Biochemist: The target is subunit C of a V-type ATP synthase. What is the site like?

Structural biologist: Mostly helical, with hydrophobic side chains set among charged ones. All structures and binding outcomes here come from computation, not measurement.

Biochemist: The target sequence is: MGDSSGSRPTWPRRSAACSRNKVGKDCMPDDYSYINTRVRVMRTKLLDGRALDAALASGSYQEFLRVLSETDFAPNMRETTAEGAGLPELDRALSQNLFDTTQRVLGFADGDAKREIETLLMKWDLTNLKTLARGIVSGRGAETIQQNLIPGGTIKPSVLQTASQSTDLASAATALGVGGHPLAKVFRNAVTAYNTTGRLLDLEVLLDQGYYRYATQVSRDTSLRRYLSREIDITNALIARNSRGGTLDTNLFVPGGSLDAAGYGRLGAGDAGGNADITAILEAPSIEDAEVAARTALDRAARSSAVSDVEGVGIILDFLRRKEIEVAKLRLIGRGKYYDLPTDEIRREVQA

The starting design, an 88-residue minibinder, is: MSFRFRLKLLKKQTKVLAENPSDKFSPSDLFSLYIDLQESFEAFLKDLKESGKTTEEEKEFIKEYKKNKKEYKKKAKIYKKARKAAEQ

Structure prediction before any mutation:
């Protein structure tokens, strides 16, 4: 155990002044020492398996709310229950907690560290842009779209709210352009492609490609670059799986993963190249199982980053993924309890 | 959420809207439930169409929901009116 200074942060910023500019081991201890100390404390407030089991074991929705009121969610629960205790209030409490958590982590950071963390959070923006596009194309109402957005990304909530009220993609792209977010241009370009082809898949592929191009260009942290490369590989495995039985369009793949051109060719032909995570995705019996396999692989990669990179972004990456999963599980439990679904059905869904 | 779990939620929501079997839901809750149910059902249909597969249980529910859609709308109007009266 080398670095006890993690409990006593210093303030020097190392990004611009760091002599390790060639590659990359980097300057990260000073930039991240304070942040990681704070995130380790926040990590202790995540619900463990026993706490989730207690939430699942609640005999009623009201008991579930009481269980939440004894956790890190307590302040959020107190604020929302002043207005009522229904699902909208619960959803707001959970969403606000996730947002507060991401803002607290960002608040510990400035300079290059903040940029790296923002790049992590932009993955939630990417997911939200897909949700927005799917919802508008499908004619879903603004409230349904808003309920499916992940809070805590770097697009301002007011901008997302305005975009979700749009009745067409062009109006949504205009709304997203307010404030100059890096993904706003990506979204506009993706909408232009959709207008040409009529295929939502083309829009979603361009969103992926634009995000990962931006993220790999701006990231300097070795662990984040490695994670992004792994995430690209997993994304491409899902693309390959979902394209089988039809004409494979190699333009669908996201550049920047670990595979070379021959590797993309093999992946397109259904060959996982001996990679167990890619194998699990390609061999999954359904789209839903493939997505579970993909999430499992990414969770493992993030956890590995946290173990191997105790002085950089790895701990933050793993924490933010765990927090998002926790909130998602609590939404499932809350909705199931609200409508009196059997506990075993709720548990099955939470554990899947 | 899996299609299986979404189906179970939809079934419970329709039952609550129609019967409110425990009397635990206010008119405001029931009107909000109707809005959520309509949007969830339409999303469920669209996602099933994109999946290319629909189970017999899902088909049966969809048929029943469509058969009762007018009645759910009628109840929602009643709940909306009752909510407005309670607000004074």
């Amino acid at each position: 155990m080398g670095d006890s200074s993690g409990s006593r942060p210093t303030w020097p910023r190392r990004s611009a002044a760091c002599s390790r500019n060639k590659v990359g081991k980097d300057c990260m201890p000073d930039d991240y020492s304070y942040i990681n100390t704070r995130v380790r404390v926040m990590r202790t407030k995540l619900l463990d398996g026993r706490a989730l089991d207690a939430a699942l074991a609640s005999g009623s929705y009201q008991e579930f709310l009481r269980v939440l009121s004894e956790t890190d969610f307590a302040p959020n629960m107190r604020e929302t229950t002043a207005e009522g205790a229904g699902l909208p209030e619960l959803d707001r409490a959970l969403s606000q907690n996730l947002f507060d958590t991401t803002q607290r982590v960002l608040g510990f950071a400035d300079g290059d560290a903040k940029r790296e963390i923002e790049t992590l959070l932009m993955k939630w923006d990417l997911t939200n842009l897909k949700t927005l596009a799917r919802g508008i194309v499908s004619g879903r109402g603004a409230e349904t779209i808003q309920q499916n957005l992940i809070p805590g990304g770097t697009i301002k909530p007011s901008v997302l709210q305005t975009a979700s009220q749009s009745t067409d993609l062009a109006s949504a792209a205009t709304a997203l352009g307010v404030g100059g977010h890096p993904l706003a241009k990506v979204f506009r370009n993706a909408v232009t492609a959709y207008n040409t082809t009529g295929r939502l898949l083309d829009l979603e592929v361009l969103l992926d490609q634009g995000y990962y191009r931006y993220a790999t260009q701006v990231s300097r942290d070795t662990s984040l670059r490695r994670y992004l490369s792994r995430e690209i590989d997993i994304t491409n495995a899902l693309i390959a799986r979902n394209s089988r039985g039809g004409t494979l369009d190699t333009n669908l793949f996201v550049p920047g993963g670990s595979l070379d051109a021959a590797g993309y060719g093999r992946l397109g032909a259904g060959d996982a190249g001996g990679n167990a995570d890619i194998t699990a995705i390609l061999e999954a019996p359904s789209i839903e199982d493939a997505e579970v396999a993909a999430r499992t692989a990414l969770d493992r990669a993030a956890r590995s980053s946290a173990v191997s990179d105790v002085e950089g972004v790895g701990i933050i990456l793993d924490f933010l993924r765990r927090k998002e999963i926790e909130v998602a599980k609590l939404r499932l439990i809350g909705r199931g309890k609200y409508y009196d679904l059997p506990t075993d059905e709720i548990r099955r869904e939470v554990q899947a | 959420m899996s299609f299986r779990f979404r189906l179970k939620l939809l079934k419970k929501q329709t039952k609550v809207l129609a019967e409110n079997p425990s009397d635990k839901f206010s008119p405001s809750d029931l009107f909000s439930l109707y809005i959520d149910l309509q949007e969830s059902f339409e999303a469920f249909l669209k996602d099933l169409k994109e999946s290319g597969k629909t189970t017999e249980e899902e088909k049966e529910f969809i048929k029943e929901y469509k058969k009762n859609k007018k009645e759910y709308k009628k109840k929602a109007k009643i709940y909306k009116k009752a909510r407005k009266a309670a607000e004074q």

How do they meet?

Structural biologist: The binder's first helix lies against the target's Leu332 to Glu349 stretch. Its second runs past the target's Arg335, Thr144 and Arg140.

Biochemist: Is R4E likely to make the binder stickier?

Structural biologist: No, it is predicted to be less sticky. The binder's Arg4, in the first helix, forms a salt bridge with target Glu345 and rests against target Arg348. Glutamate keeps no stable contact, plausibly because Glu345 repels it.

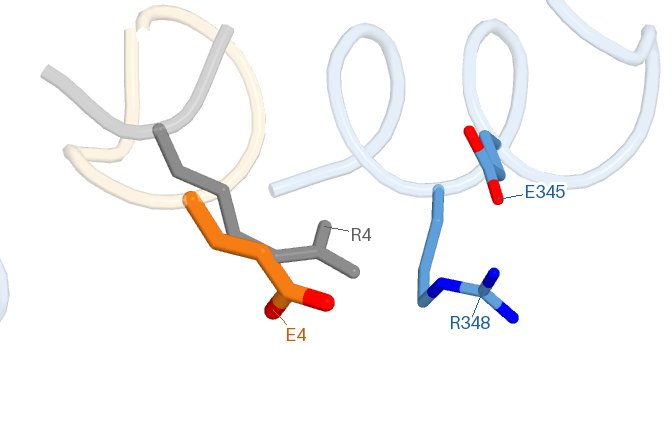
R4E near target Glu345 and Arg348, with the old side chain gray, the new one orange and target residues blue. The close-ups each come from a single predicted structure, whose polar contacts are dashed; the text follows the consensus of the predictions, so the two can differ.

Biochemist: Does R4Y outperform the starting design?

Structural biologist: No, its predicted binding is weaker. Tyrosine only grazes target Glu345, and the binder shifts, losing contacts with target Tyr338 and Asp340. The salt bridge may help hold this starting pose.

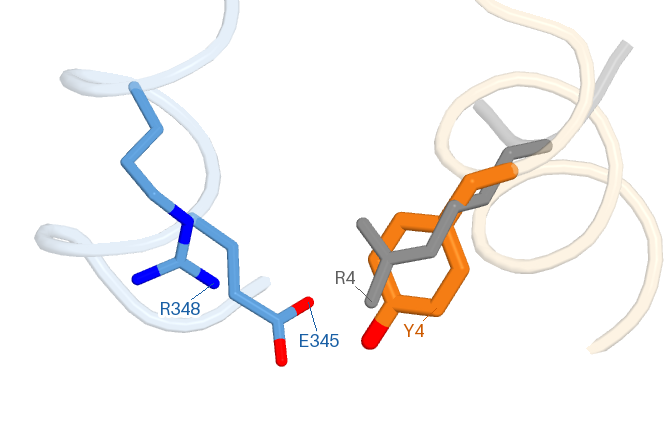
R4Y beside target Glu345 and Arg348.

Biochemist: Is the F5Y variant going to bind worse?

Structural biologist: No, about equally, by prediction. The binder's Phe5 nestles among target Leu332, Leu341, Ile346 and Glu349. Tyrosine preserves that packing and adds a hydrogen bond to the Leu332 backbone, which may merely repay the cost of taking its hydroxyl out of water.

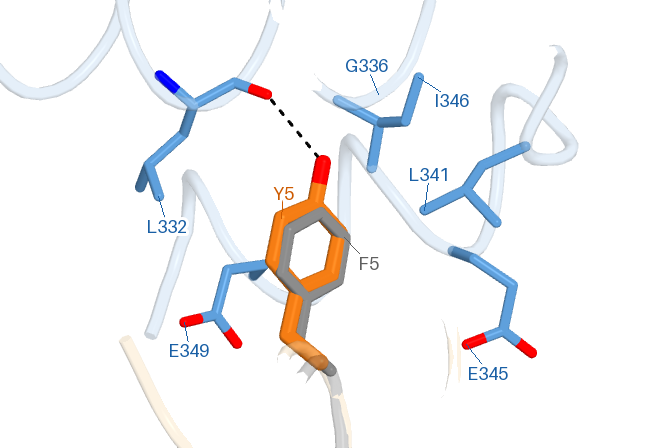
F5Y among target Leu332, Leu341, Ile346 and Glu349.

Biochemist: Does E39Y leave affinity intact?

Structural biologist: Yes, predicted affinity holds. In the binder's second helix, Glu39 hydrogen-bonds to target Thr144, whereas tyrosine leans on target Asn148. The binder's Glu42 gains a salt bridge with target Arg140 while other contacts lapse, so gains and losses may cancel.

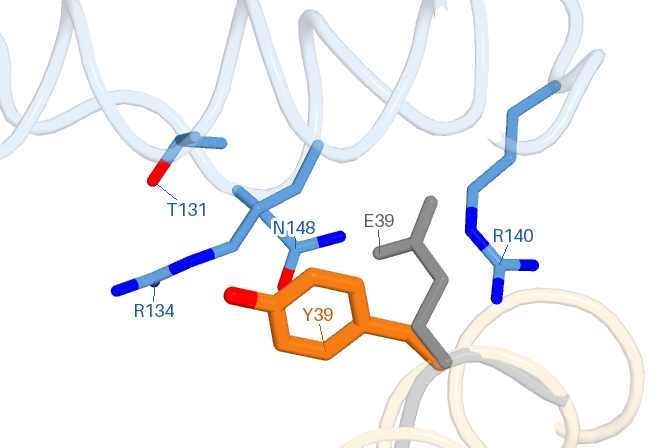
E39Y near target Arg140 and Asn148, with the old binder overlaid on the new pose.

Biochemist: With F5W and K8A together, would the complex be more or less stable?

Structural biologist: Less stable, in the prediction. Tryptophan keeps the contacts of the binder's Phe5 and also reaches target Gly336 and Glu345. Alanine scarcely meets Glu345, where the binder's Lys8 rests, and the binder's Arg4 loses its salt bridge. Either change could be responsible.

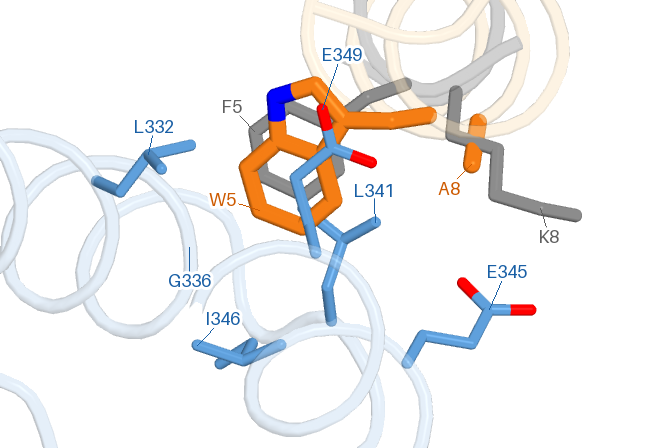
F5W and K8A near target Leu332, Gly336, Leu341 and Glu345.

Biochemist: Is K46M likely to make it stickier?

Structural biologist: No, predicted binding is essentially unchanged. The binder's Lys46, in the second helix, touches target Ser138 and hydrogen-bonds to its backbone. Methionine finds no lasting partner, suggesting that bond contributes little.

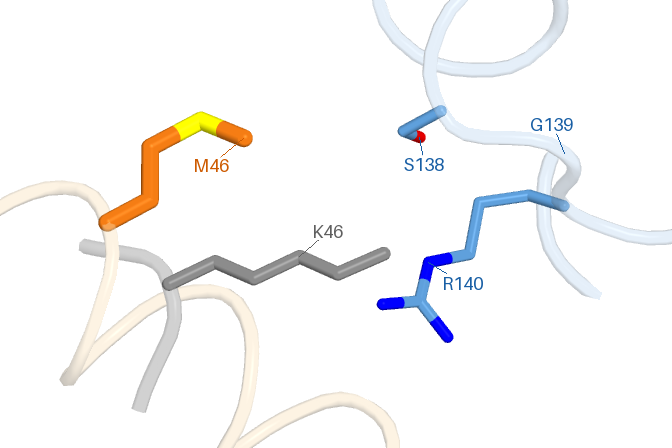
K46M beside target Ser138 and Arg140.

Biochemist: Does K46Y outperform the starting design?

Structural biologist: Yes, it is predicted to bind better and becomes the current lead. Tyrosine lies against target Ser138 without lysine's hydrogen bond. A broad, rigid ring may suit this surface better than flexible lysine or methionine, though the contacts alone don't explain the gain.

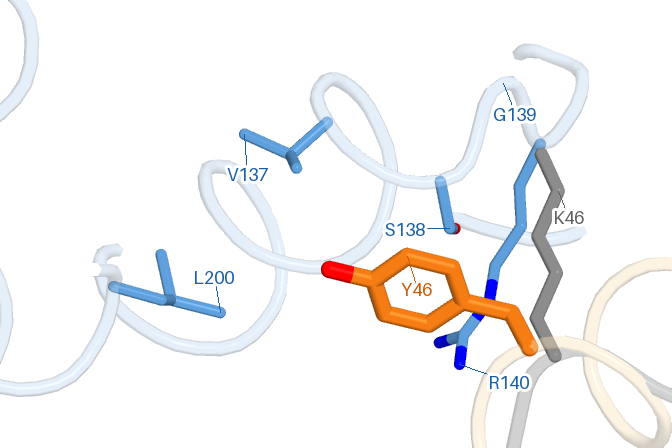
K46Y near target Val137, Ser138 and Leu200.

Biochemist: Is adding D29Q and E50K going to weaken binding?

Structural biologist: No, predicted binding improves, and this becomes the current lead, with Tyr46 retained. Both changes are in the binder's second helix. Asp29 only brushes target Tyr338, while glutamine hydrogen-bonds to the backbone of target Gly84. The binder's Glu50 has no consistent partner, while lysine meets target Leu201 and forms a salt bridge with target Glu204, despite the like charge of target Arg134 nearby. Both look useful, but their effects can't be separated.

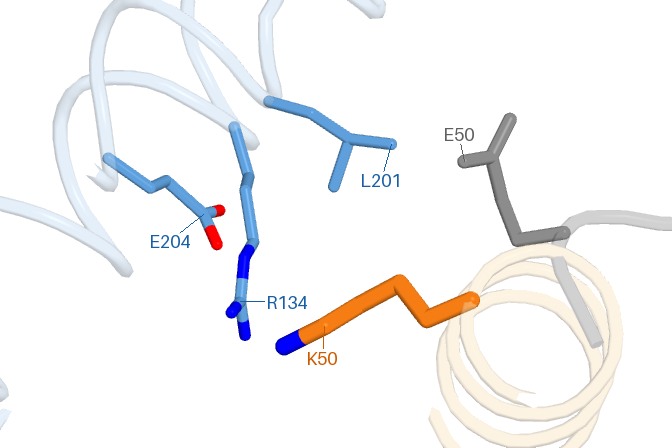
E50K among target Arg134, Leu201 and Glu204.

Biochemist: Do M1N and R83K leave the current lead's affinity intact?

Structural biologist: No, predicted affinity drops. At the binder's tip, Met1 covers target Leu332, whereas polar asparagine turns to target Glu349. In the binder's third helix, Arg83 forms a salt bridge with target Glu143 that the shorter lysine doesn't maintain. The binder's Phe5 also loses touch with target Ile346. Any of these losses could matter.

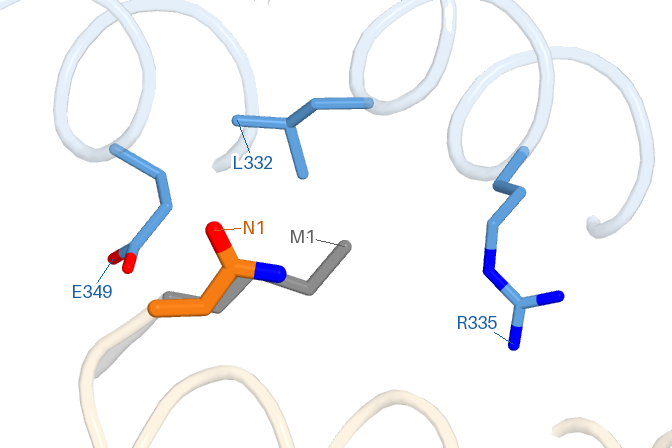
M1N near target Leu332, Arg335 and Glu349.

Biochemist: Would F3L with E39D make the complex more or less stable?

Structural biologist: About equally stable, as modelled. The binder's Phe3 rests on target Glu288, which leucine hardly reaches. In the current lead, the binder's Glu39 forms a salt bridge with target Arg140 and a hydrogen bond with target Asn148. Aspartate keeps both, though it packs less.

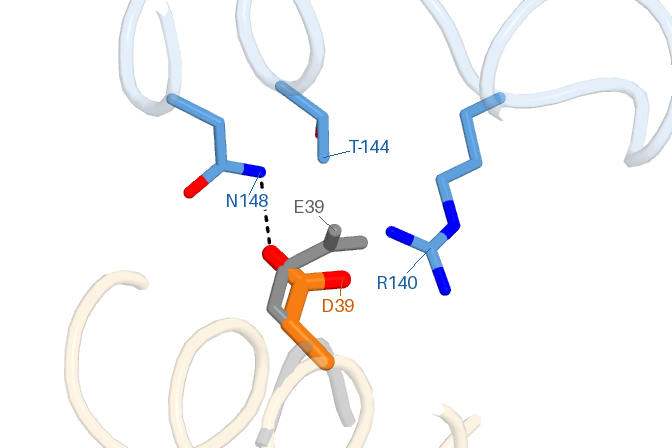
E39D among target Arg140, Thr144 and Asn148.

Biochemist: Are Q29E and E42K likely to make it stickier?

Structural biologist: No, less sticky is the prediction. Unlike the binder's Gln29, glutamate can't donate a side-chain hydrogen bond to target Gly84, and it only skims target Tyr338. The binder's Glu42 lies against target Arg140, which lysine scarcely touches, perhaps through charge repulsion. Neither change can be singled out.

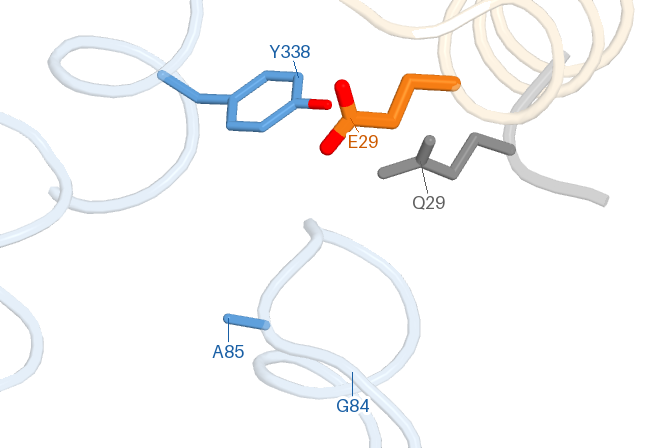
Q29E near target Gly84, Ala85 and Tyr338.

Biochemist: Does E39D alone outperform the current lead?

Structural biologist: No, predicted binding is on par. Aspartate again keeps the bonds to target Arg140 and Asn148, so the longer glutamate's packing against Arg140 and Thr144 seems dispensable.

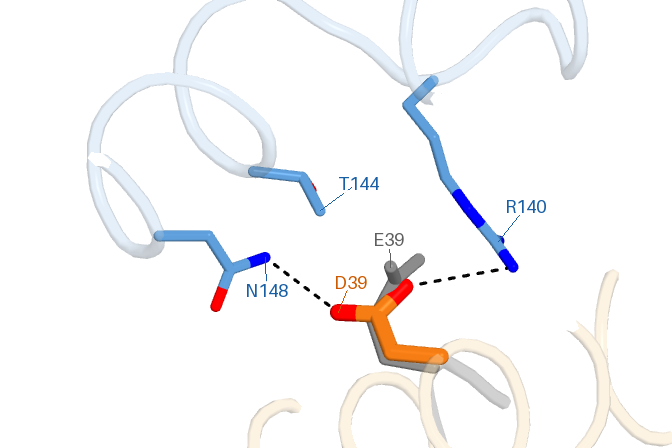
E39D alone, with target Arg140, Thr144 and Asn148.

Biochemist: Is a variant with F5K and L33R going to bind worse?

Structural biologist: Yes, far worse, according to the prediction. In the current lead, the binder's Phe5 fills the pocket formed by target Leu332, Leu341 and Ile346, and its Leu33 sits against target Tyr338. The variant has no reliable pose, so its contacts can't be read. Burying charge at either hydrophobic spot is a plausible cause.

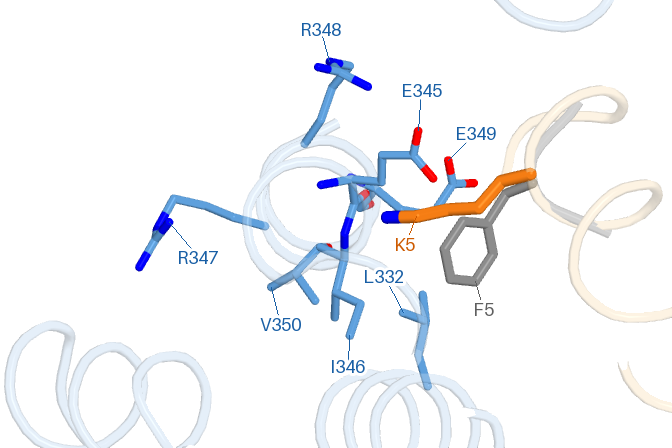
F5K near target Leu332, Ile346 and Glu349, with the variant superimposed on the earlier design's pose.

Biochemist: Do R4W and K8D leave affinity intact?

Structural biologist: Yes, predicted affinity is about the same. In the current lead, the salt bridge to target Glu345 comes from the binder's Lys8, while its Arg4 just sits near the like-charged target Arg348. Tryptophan relieves that repulsion and lies across both target residues, but aspartate puts a negative charge beside Glu345. The effects may offset each other.

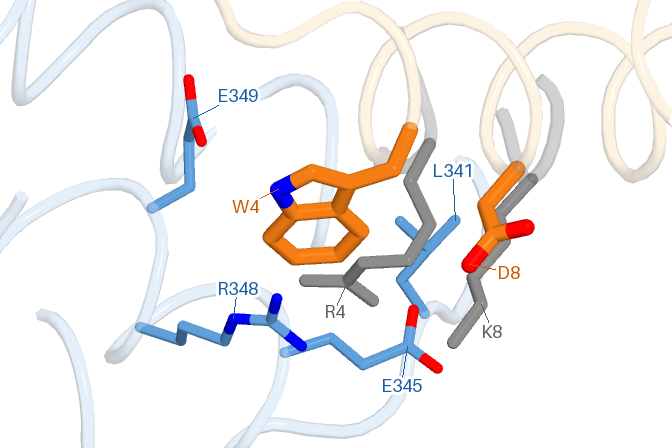
R4W and K8D near target Glu345 and Arg348.

Biochemist: Would F31Y make the complex more or less stable?

Structural biologist: About equally stable, by prediction. The binder's Phe31, in the second helix, rests on target Glu143. Tyrosine makes only glancing contact, suggesting this packing matters little.

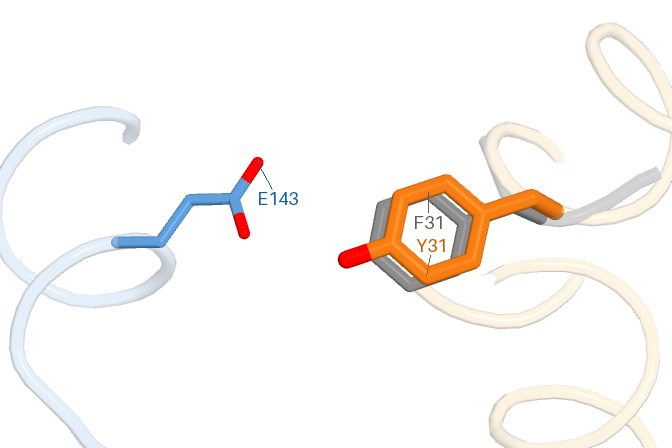
F31Y beside target Glu143.

Biochemist: Which design is best overall?

Structural biologist: The one carrying K46Y, D29Q and E50K. It is predicted to bind far better than the start, with a confidently modelled interface.

Its sequence is: MSFRFRLKLLKKQTKVLAENPSDKFSPSQLFSLYIDLQESFEAFLYDLKKSGKTTEEEKEFIKEYKKNKKEYKKKAKIYKKARKAAEQ

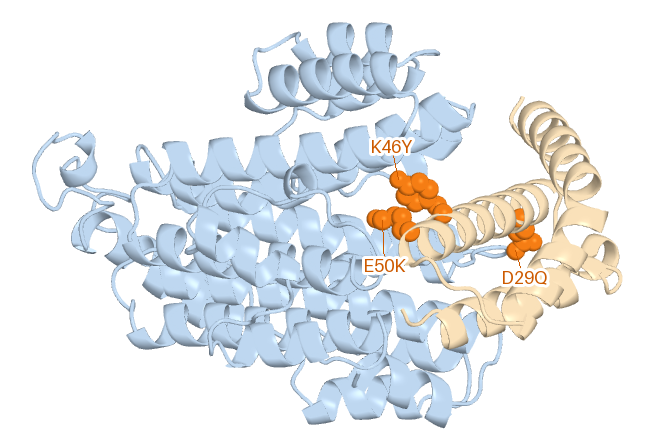
The final complex, with the target pale blue, the binder pale orange and side chains that differ from the start as orange spheres.

Biochemist: So what does this target want from a binder?

Structural biologist: The predictions favor phenylalanine or tyrosine at binder position 5, in the pocket of target Leu332, Leu341 and Ile346, and hydrophobic packing from position 33 against target Tyr338. They favor tyrosine at binder position 46, which in the final design lies against target Arg134, Leu200 and Leu201 and hydrogen-bonds to target Glu204. As a pair, they favor a hydrogen-bond donor at 29 for target Gly84 and a positive charge at 50 for Glu204. Binder positions 3, 31 and 39 appear tolerant.

They disfavor glutamate at binder position 4, at least in the starting pose, and charging 5 and 33 together. The binder's Met1, Arg83, Gln29 and Glu42 look worth keeping, though the losses involving them all come from paired changes.